Scientist: The target is a beta-lactamase-inhibitor-like PepSY-like domain-containing protein from Hoylesella.

Target sequence: MKKLFTLAFALILSVTGSAKQEASVSGMTFGMDYTQAVQQIEAQFGKPAIATEQQLTYNDVQFMGIRFHQVNFKFGQNKSGNIVLNEARFTVLSKDKHSAQRFTQLIAKKMEADYPDLSMDIEDDGAPFYKGGSSPVDNSRLFTIYQFRQNGKYASVLRFGPIRF

Starting minibinder: MTLDELFEELFDFASKNRNIRHQFSEKQIKAFLKFIIKELSKQGYSVDEISSIIYEFLYEAIKVLKENNDSDSVFKLFMKFFN

Backbone model:
Amino acid sequence: MKKLFTLAFALILSVTGSAKQEASVSGMTFGMDYTQAVQQIEAQFGKPAIATEQQLTYNDVQFMGIRFHQVNFKFGQNKSGNIVLNEARFTVLSKDKHSAQRFTQLIAKKMEADYPDLSMDIEDDGAPFYKGGSSPVDNSRLFTIYQFRQNGKYASVLRFGPIRF
Amino acid sequence: MTLDELFEELFDFASKNRNIRHQFSEKQIKAFLKFIIKELSKQGYSVDEISSIIYEFLYEAIKVLKENNDSDSVFKLFMKFFN
């Protein structure tokens, strides 16, 4: 049971993998190898506050006319074992739920300009949940926009991926 | 209850849960549920046993996702739960 479930679980989450090798969004190329992706990201966003083998972290980033308090770029292995960019998170922190909801809606309005097929659902607490775009690997959503509670504050996030290349 | 009816029930539960849908698309949820129901059925579990096993996993996954908001935590949980 061990080996089959391990391999099958990873394959299930990557069901349509390898249809496309990359997706580019505003100076970010998902599926690009670590070295090239870091160069591209740094060209657009400058030097990261924190850099590890699997993540770059930025503070106080302007993106789409919104000041994001934190941006995280994550890297993971593709099917060939190469480390590629597979996720980006743009986070706004707010002191209360209503402010977070306003930022969630503002981000969605900005994204709707390029993704007019953006869809919205309502979470069980009344908060909006948005999804849009098309992942290059399986044509599921490319990004989500939602809110959650984090360390006594509320967070609104624009999240690209994760994409399982 | 049939295995198809169980699938639809589990899919409705998982796809509407905010912690799960923040991390996983509907396609990913469907692929997982189809796989795990099929594997447990091959191992001879009844529909009720399959339901209990998968709900237990999903509730544990929700707990992990509330804390970490990260799909890699679910991968680690899956390995621990089914091994």

Colleague: All structures and binding effects here come from computational predictions, not measurements.

Scientist: Binder Arg18 forms salt bridges with target Glu123 and Asp125 and a hydrogen bond to the Gln147 backbone. Does Arg18 to Asn improve or worsen binding?

Colleague: It greatly worsens predicted binding. The variant has no reliable placement on the target. Asparagine is short and neutral, so it probably cannot replace arginine's grip on this acidic patch.

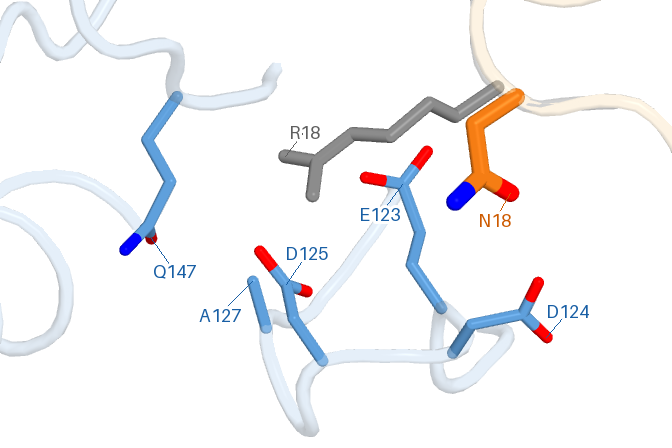
Arg18 to Asn, with the old side chain gray, the new one orange, and target residues including Glu123, Asp125 and Gln147 blue. Dashes in these pictures mark polar contacts in a single prediction; only those that persist from model to model count as bonds in the text.

Scientist: Binder Phe75 rests against target Phe9, Leu13 and Arg164. What's the likely effect of Phe75 to Tyr?

Colleague: Likely no real change, so the parent, our best design so far, stays. Tyrosine loses the Arg164 contact but still meets Phe9 and Leu13, which may be enough.

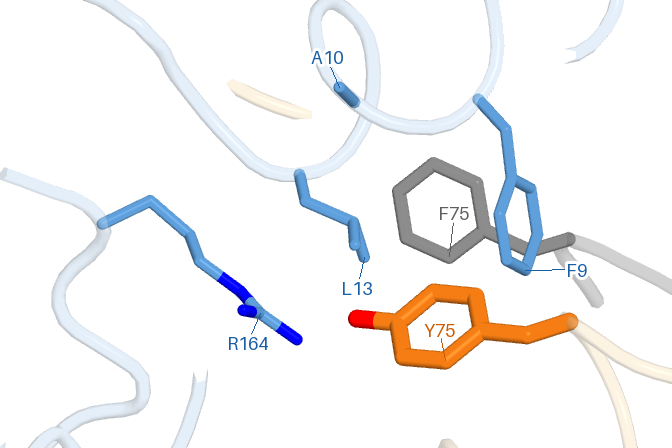
Phe75 to Tyr beside target Phe9, Leu13 and Arg164.

Scientist: Back to the binder arginine that pairs with target Glu123 and Asp125. Give me a call on Arg18 to Tyr: keep, cut, or indifferent?

Colleague: Cut; predicted binding falls sharply, again without a trustworthy pose. With both a small and a large neutral residue failing, the positive charge looks important.

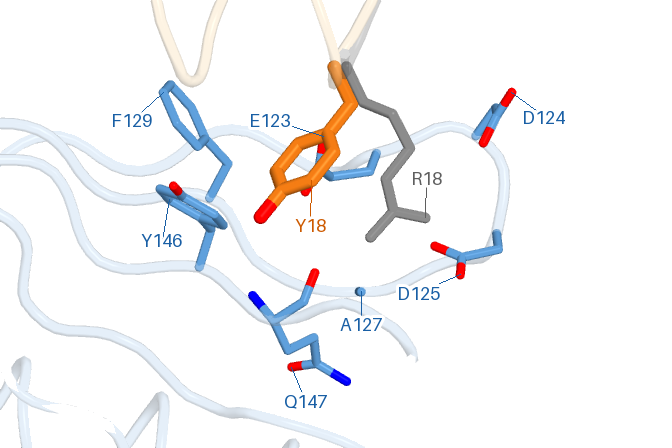
Arg18 to Tyr, overlaid on the parent's pose, near target Glu123, Asp125 and Gln147.

Scientist: Binder Phe32, in helix 3, touches target Phe9. With Phe32 to Leu, would the complex be more or less stable?

Colleague: About equally stable in the model. Leucine makes no consistent target contact, which suggests that this ring contributes little.

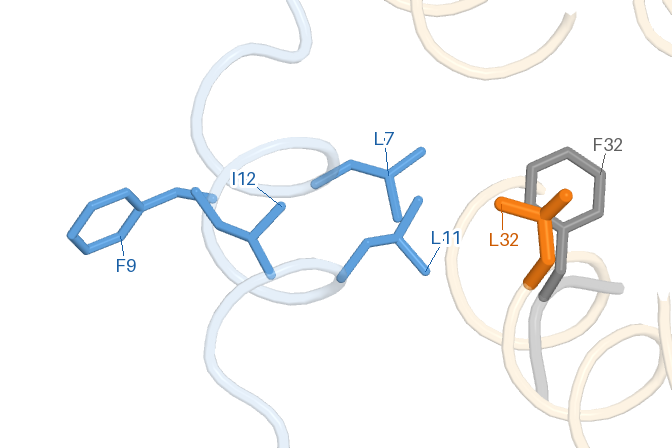
Phe32 to Leu with target Leu7, Phe9 and Ile12.

Scientist: Binder His22 hydrogen-bonds to target Glu123 and nestles against Phe129 and Tyr146, while its backbone bonds to Arg141 and Arg159. Does His22 to Arg help or hurt?

Colleague: It hurts predicted binding. Arginine keeps the packing and backbone bonds, forms a salt bridge with Glu123 and reaches the target's Gln147 backbone. But binder Arg18 loses those same two interactions, so the arginines appear to compete.

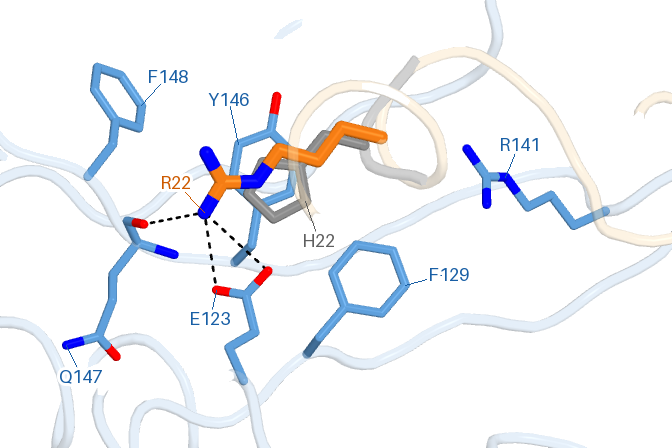
His22 to Arg among target Glu123, Phe129, Tyr146 and Gln147.

Scientist: Binder Arg21 pairs with target Asp121 and Glu123, lies against Phe129 and bonds through its backbone to Arg141. What should I expect from Arg21 to Met?

Colleague: Likely a large loss in binding. No dependable pose emerges. Methionine offers length and flexibility but no charge, so the missing salt bridges are the probable cause.

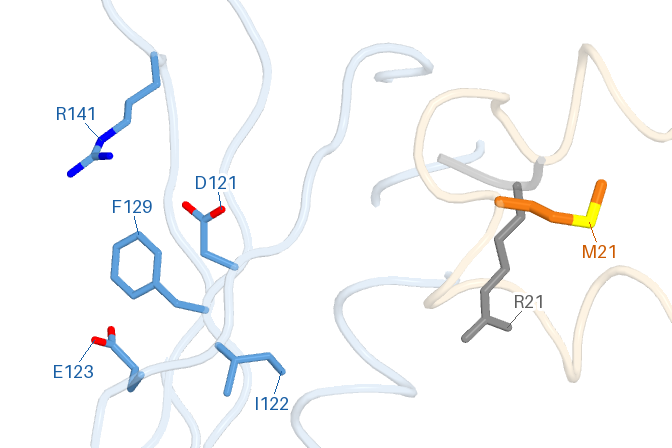
Arg21 to Met near target Asp121, Glu123 and Phe129.

Scientist: Binder Met79, in helix 5, contacts target Thr6. Is Met79 to Phe a keep, a cut, or indifferent?

Colleague: Indifferent; predicted binding is flat. Phenylalanine touches the same threonine, and its ring apparently finds nothing more to exploit.

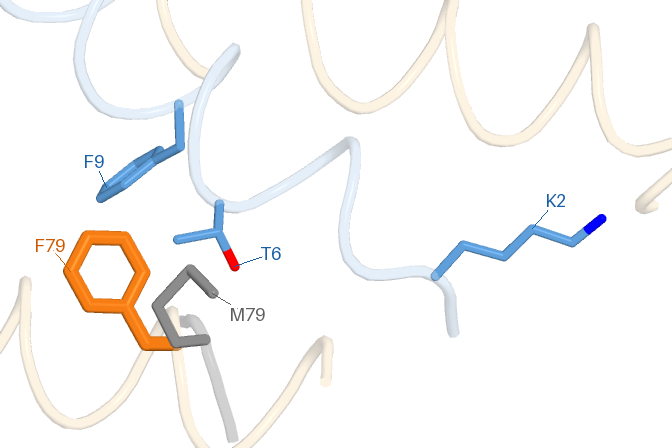
Met79 to Phe with target Lys2, Thr6 and Phe9.

Scientist: Asn69, in a binder loop, hydrogen-bonds through its backbone to target Arg89. Would Asn69 to Phe make the complex more or less stable?

Colleague: Less stable, by prediction. The pose is too uncertain for contacts to explain why, though a bulky nonpolar ring may suit neither the loop nor the nearby charge.

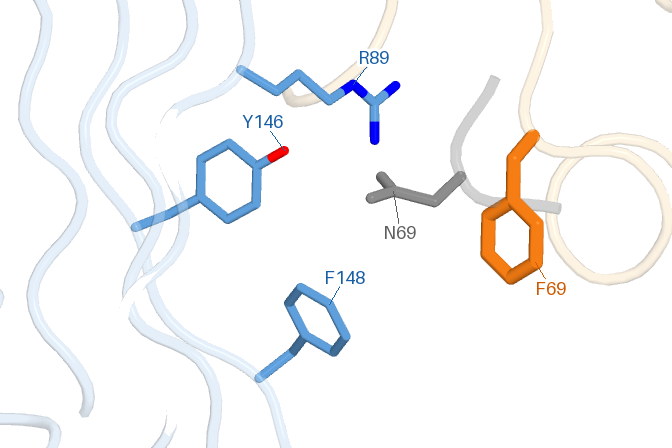
Asn69 to Phe near target Arg89, Tyr146 and Phe148.

Scientist: This step returns to binder Phe32, against target Phe9. Does Phe32 to Ile improve or worsen binding?

Colleague: Neither; the prediction looks neutral. Isoleucine touches target Phe9 and Leu13, while contacts elsewhere come and go, including a lost salt bridge from binder Asp70 to target Lys74. As with leucine, the ring seems optional.

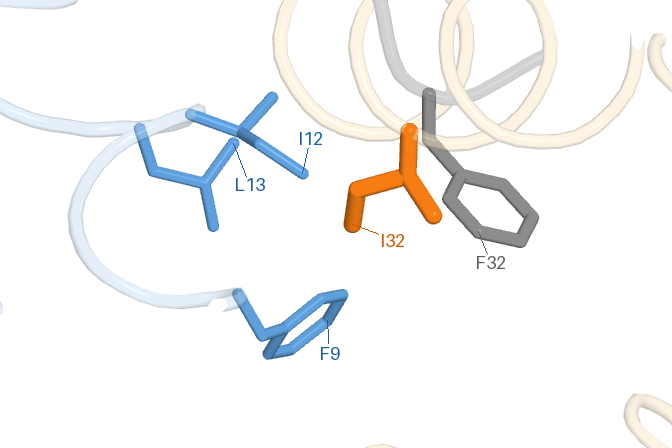
Phe32 to Ile beside target Phe9, Ile12 and Leu13.

Scientist: Binder Gln28, in helix 3, leans on target Leu13. What's the likely effect of Gln28 to Val?

Colleague: Likely no real change in binding. Valine only grazes target Ile12 and Leu13, so it probably buries too little surface to help.

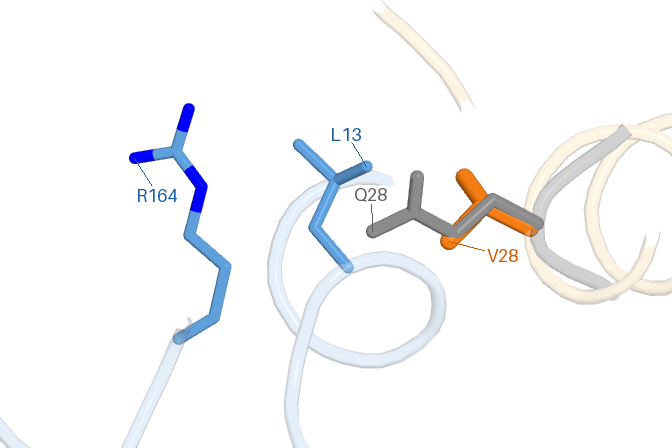
Gln28 to Val with target Leu13 and Arg164.

Scientist: The parent is still the starting design, with Gln28 against target Leu13. What's your call on Gln28 to Glu?

Colleague: Keep; predicted binding improves greatly, and this becomes the parent. Glutamate retains the Leu13 contact and forms a salt bridge with target Arg164, which binder Phe24 now touches too. Because glutamine and glutamate are so similar in shape, charge is the likely source of the gain, evidently outweighing repulsion from nearby target Asp138.

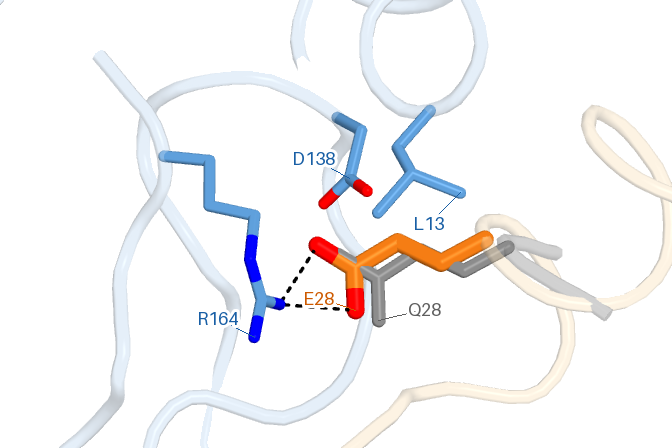
Gln28 to Glu among target Leu13, Asp138 and Arg164.

Scientist: In this parent, Arg21 still engages target Asp121, Glu123, Phe129 and Arg141. Would Arg21 to Gly leave the complex more or less stable?

Colleague: Far less stable in the model. Only its backbone bond to Arg141 survives. Binder Arg18 also loses a salt bridge to target Asp124, and binder Phe24 a backbone bond to Arg141. Together with methionine, this suggests that the charged side chain anchors the surrounding segment.

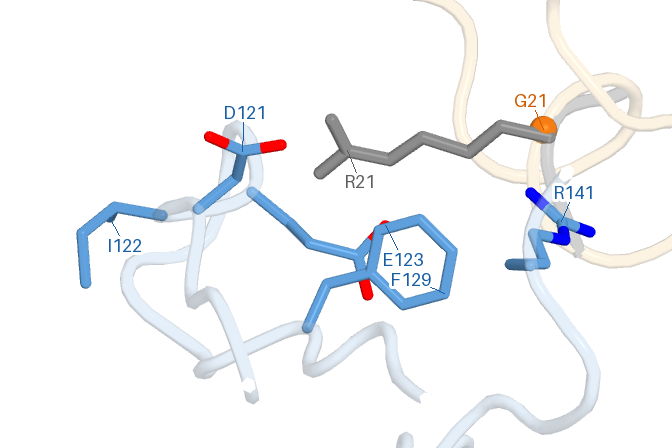
Arg21 to Gly near target Asp121, Glu123, Phe129 and Arg141.

Scientist: Binder Phe75 still meets target Phe9, Leu13 and Arg164. Is binding better or worse with Phe75 to Ile?

Colleague: Neither; it is predicted to be neutral. Isoleucine keeps only Phe9. Tyrosine kept that contact too, so some hydrophobic packing there may be all this position needs.

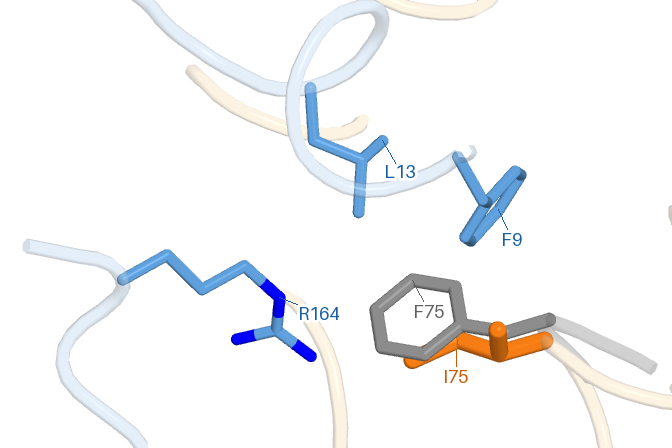
Phe75 to Ile beside target Phe9, Leu13 and Arg164.

Scientist: Binder Glu39, in helix 3, just brushes target Leu4 in this parent. What is Glu39 to Leu likely to do?

Colleague: Little to predicted binding. Leucine settles against target Phe5, but binder Asn83 loses its contact there, and binder Ile53 and Phe82 leave target Met1. The changes may cancel out.

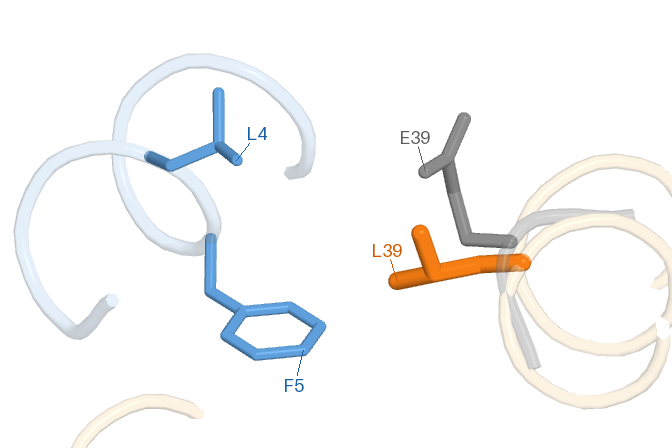
Glu39 to Leu with target Leu4 and Phe5.

Scientist: Binder His22 still has its side chain against target Glu123, Phe129 and Tyr146. Keep, cut, or indifferent on His22 to Ile?

Colleague: Cut; predicted binding is much worse. Isoleucine touches target Tyr146 and Arg159 and keeps the backbone bond to Arg141, but loses Phe129 and the hydrogen bonds to Glu123 and Arg159. Histidine seems to combine flat packing with hydrogen bonding without displacing binder Arg18, which neither replacement manages.

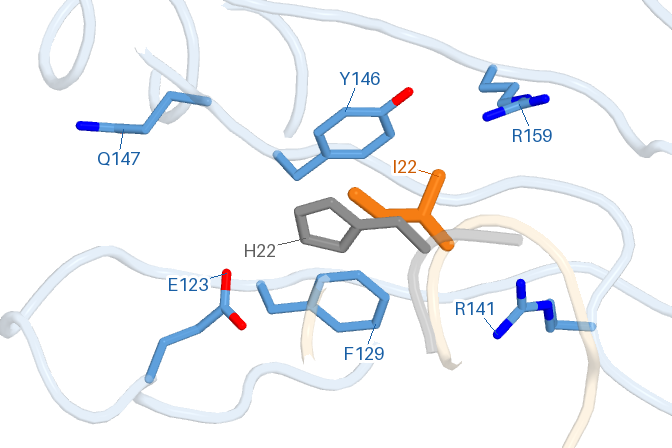
His22 to Ile among target Glu123, Phe129, Tyr146 and Arg159.

Scientist: Binder Phe78, in helix 5, sits against target Phe9 and Ile12. Would Phe78 to Tyr give a more or less stable complex?

Colleague: About equally stable, as computed. The ring keeps both contacts, and the hydroxyl seems to be tolerated without adding anything.

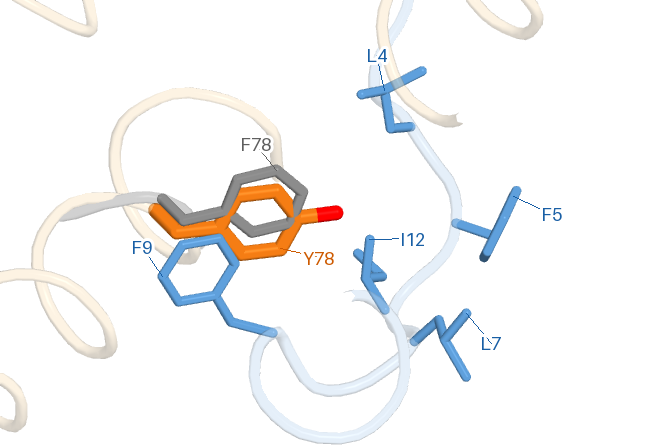
Phe78 to Tyr near target Phe5, Phe9 and Ile12.

Scientist: Binder Asn69 now touches target Phe148 as well as making its backbone bond to Arg89. Does Asn69 to Asp improve or worsen binding?

Colleague: It improves predicted binding and is carried forward. Aspartate forms a salt bridge with Arg89, hydrogen-bonds to target Tyr146 and stays against Phe148. Unlike phenylalanine, it preserves asparagine's size while adding a complementary charge, which probably explains their opposite outcomes.

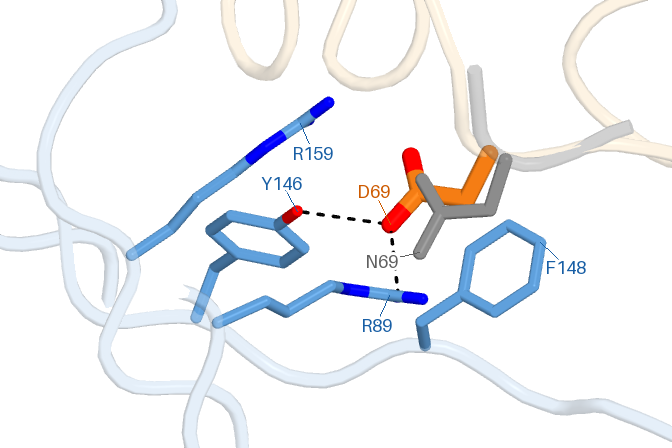
Asn69 to Asp beside target Arg89, Tyr146 and Phe148.

Scientist: Which design is best overall?

Colleague: The one carrying Gln28 to Glu and Asn69 to Asp. It is predicted to bind far better than the start, with a confidently modelled interface.

Final sequence: MTLDELFEELFDFASKNRNIRHQFSEKEIKAFLKFIIKELSKQGYSVDEISSIIYEFLYEAIKVLKENDDSDSVFKLFMKFFN

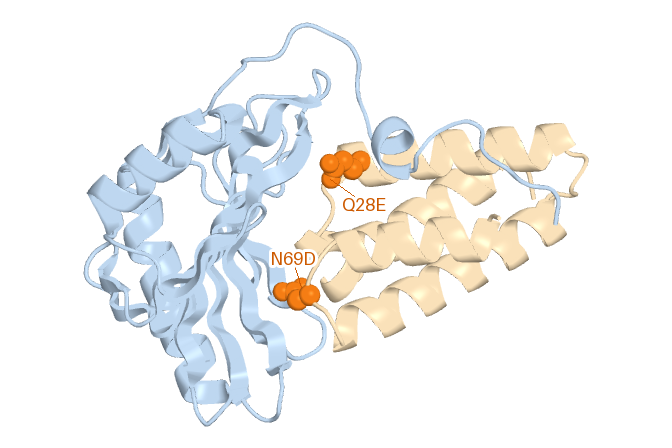
The whole final complex, with the target pale blue, the binder pale orange, and binder Glu28 and Asp69 as orange spheres.

Scientist: So what does this target want from a binder?

Colleague: The predictions favor keeping Arg18, Arg21 and His22 on the binder's helix 2. The arginines meet the target's acidic stretch from Asp121 to Asp125, while the histidine bonds to Glu123 and fits against Phe129 and Tyr146. They also favor acids facing the target's arginines: glutamate at binder position 28 for Arg164, and aspartate at 69 for Arg89. Both gains come from adding charge while preserving shape.

Binder positions 32, 75 and 78, around target Phe9, Ile12 and Leu13, look more forgiving, accepting the hydrophobic or aromatic replacements tried without a clear predicted gain. The same holds for positions 39 and 79. The predictions argue against neutral residues at 18 or 21, a bulky ring at 69, and either a branched aliphatic residue or a competing arginine at 22.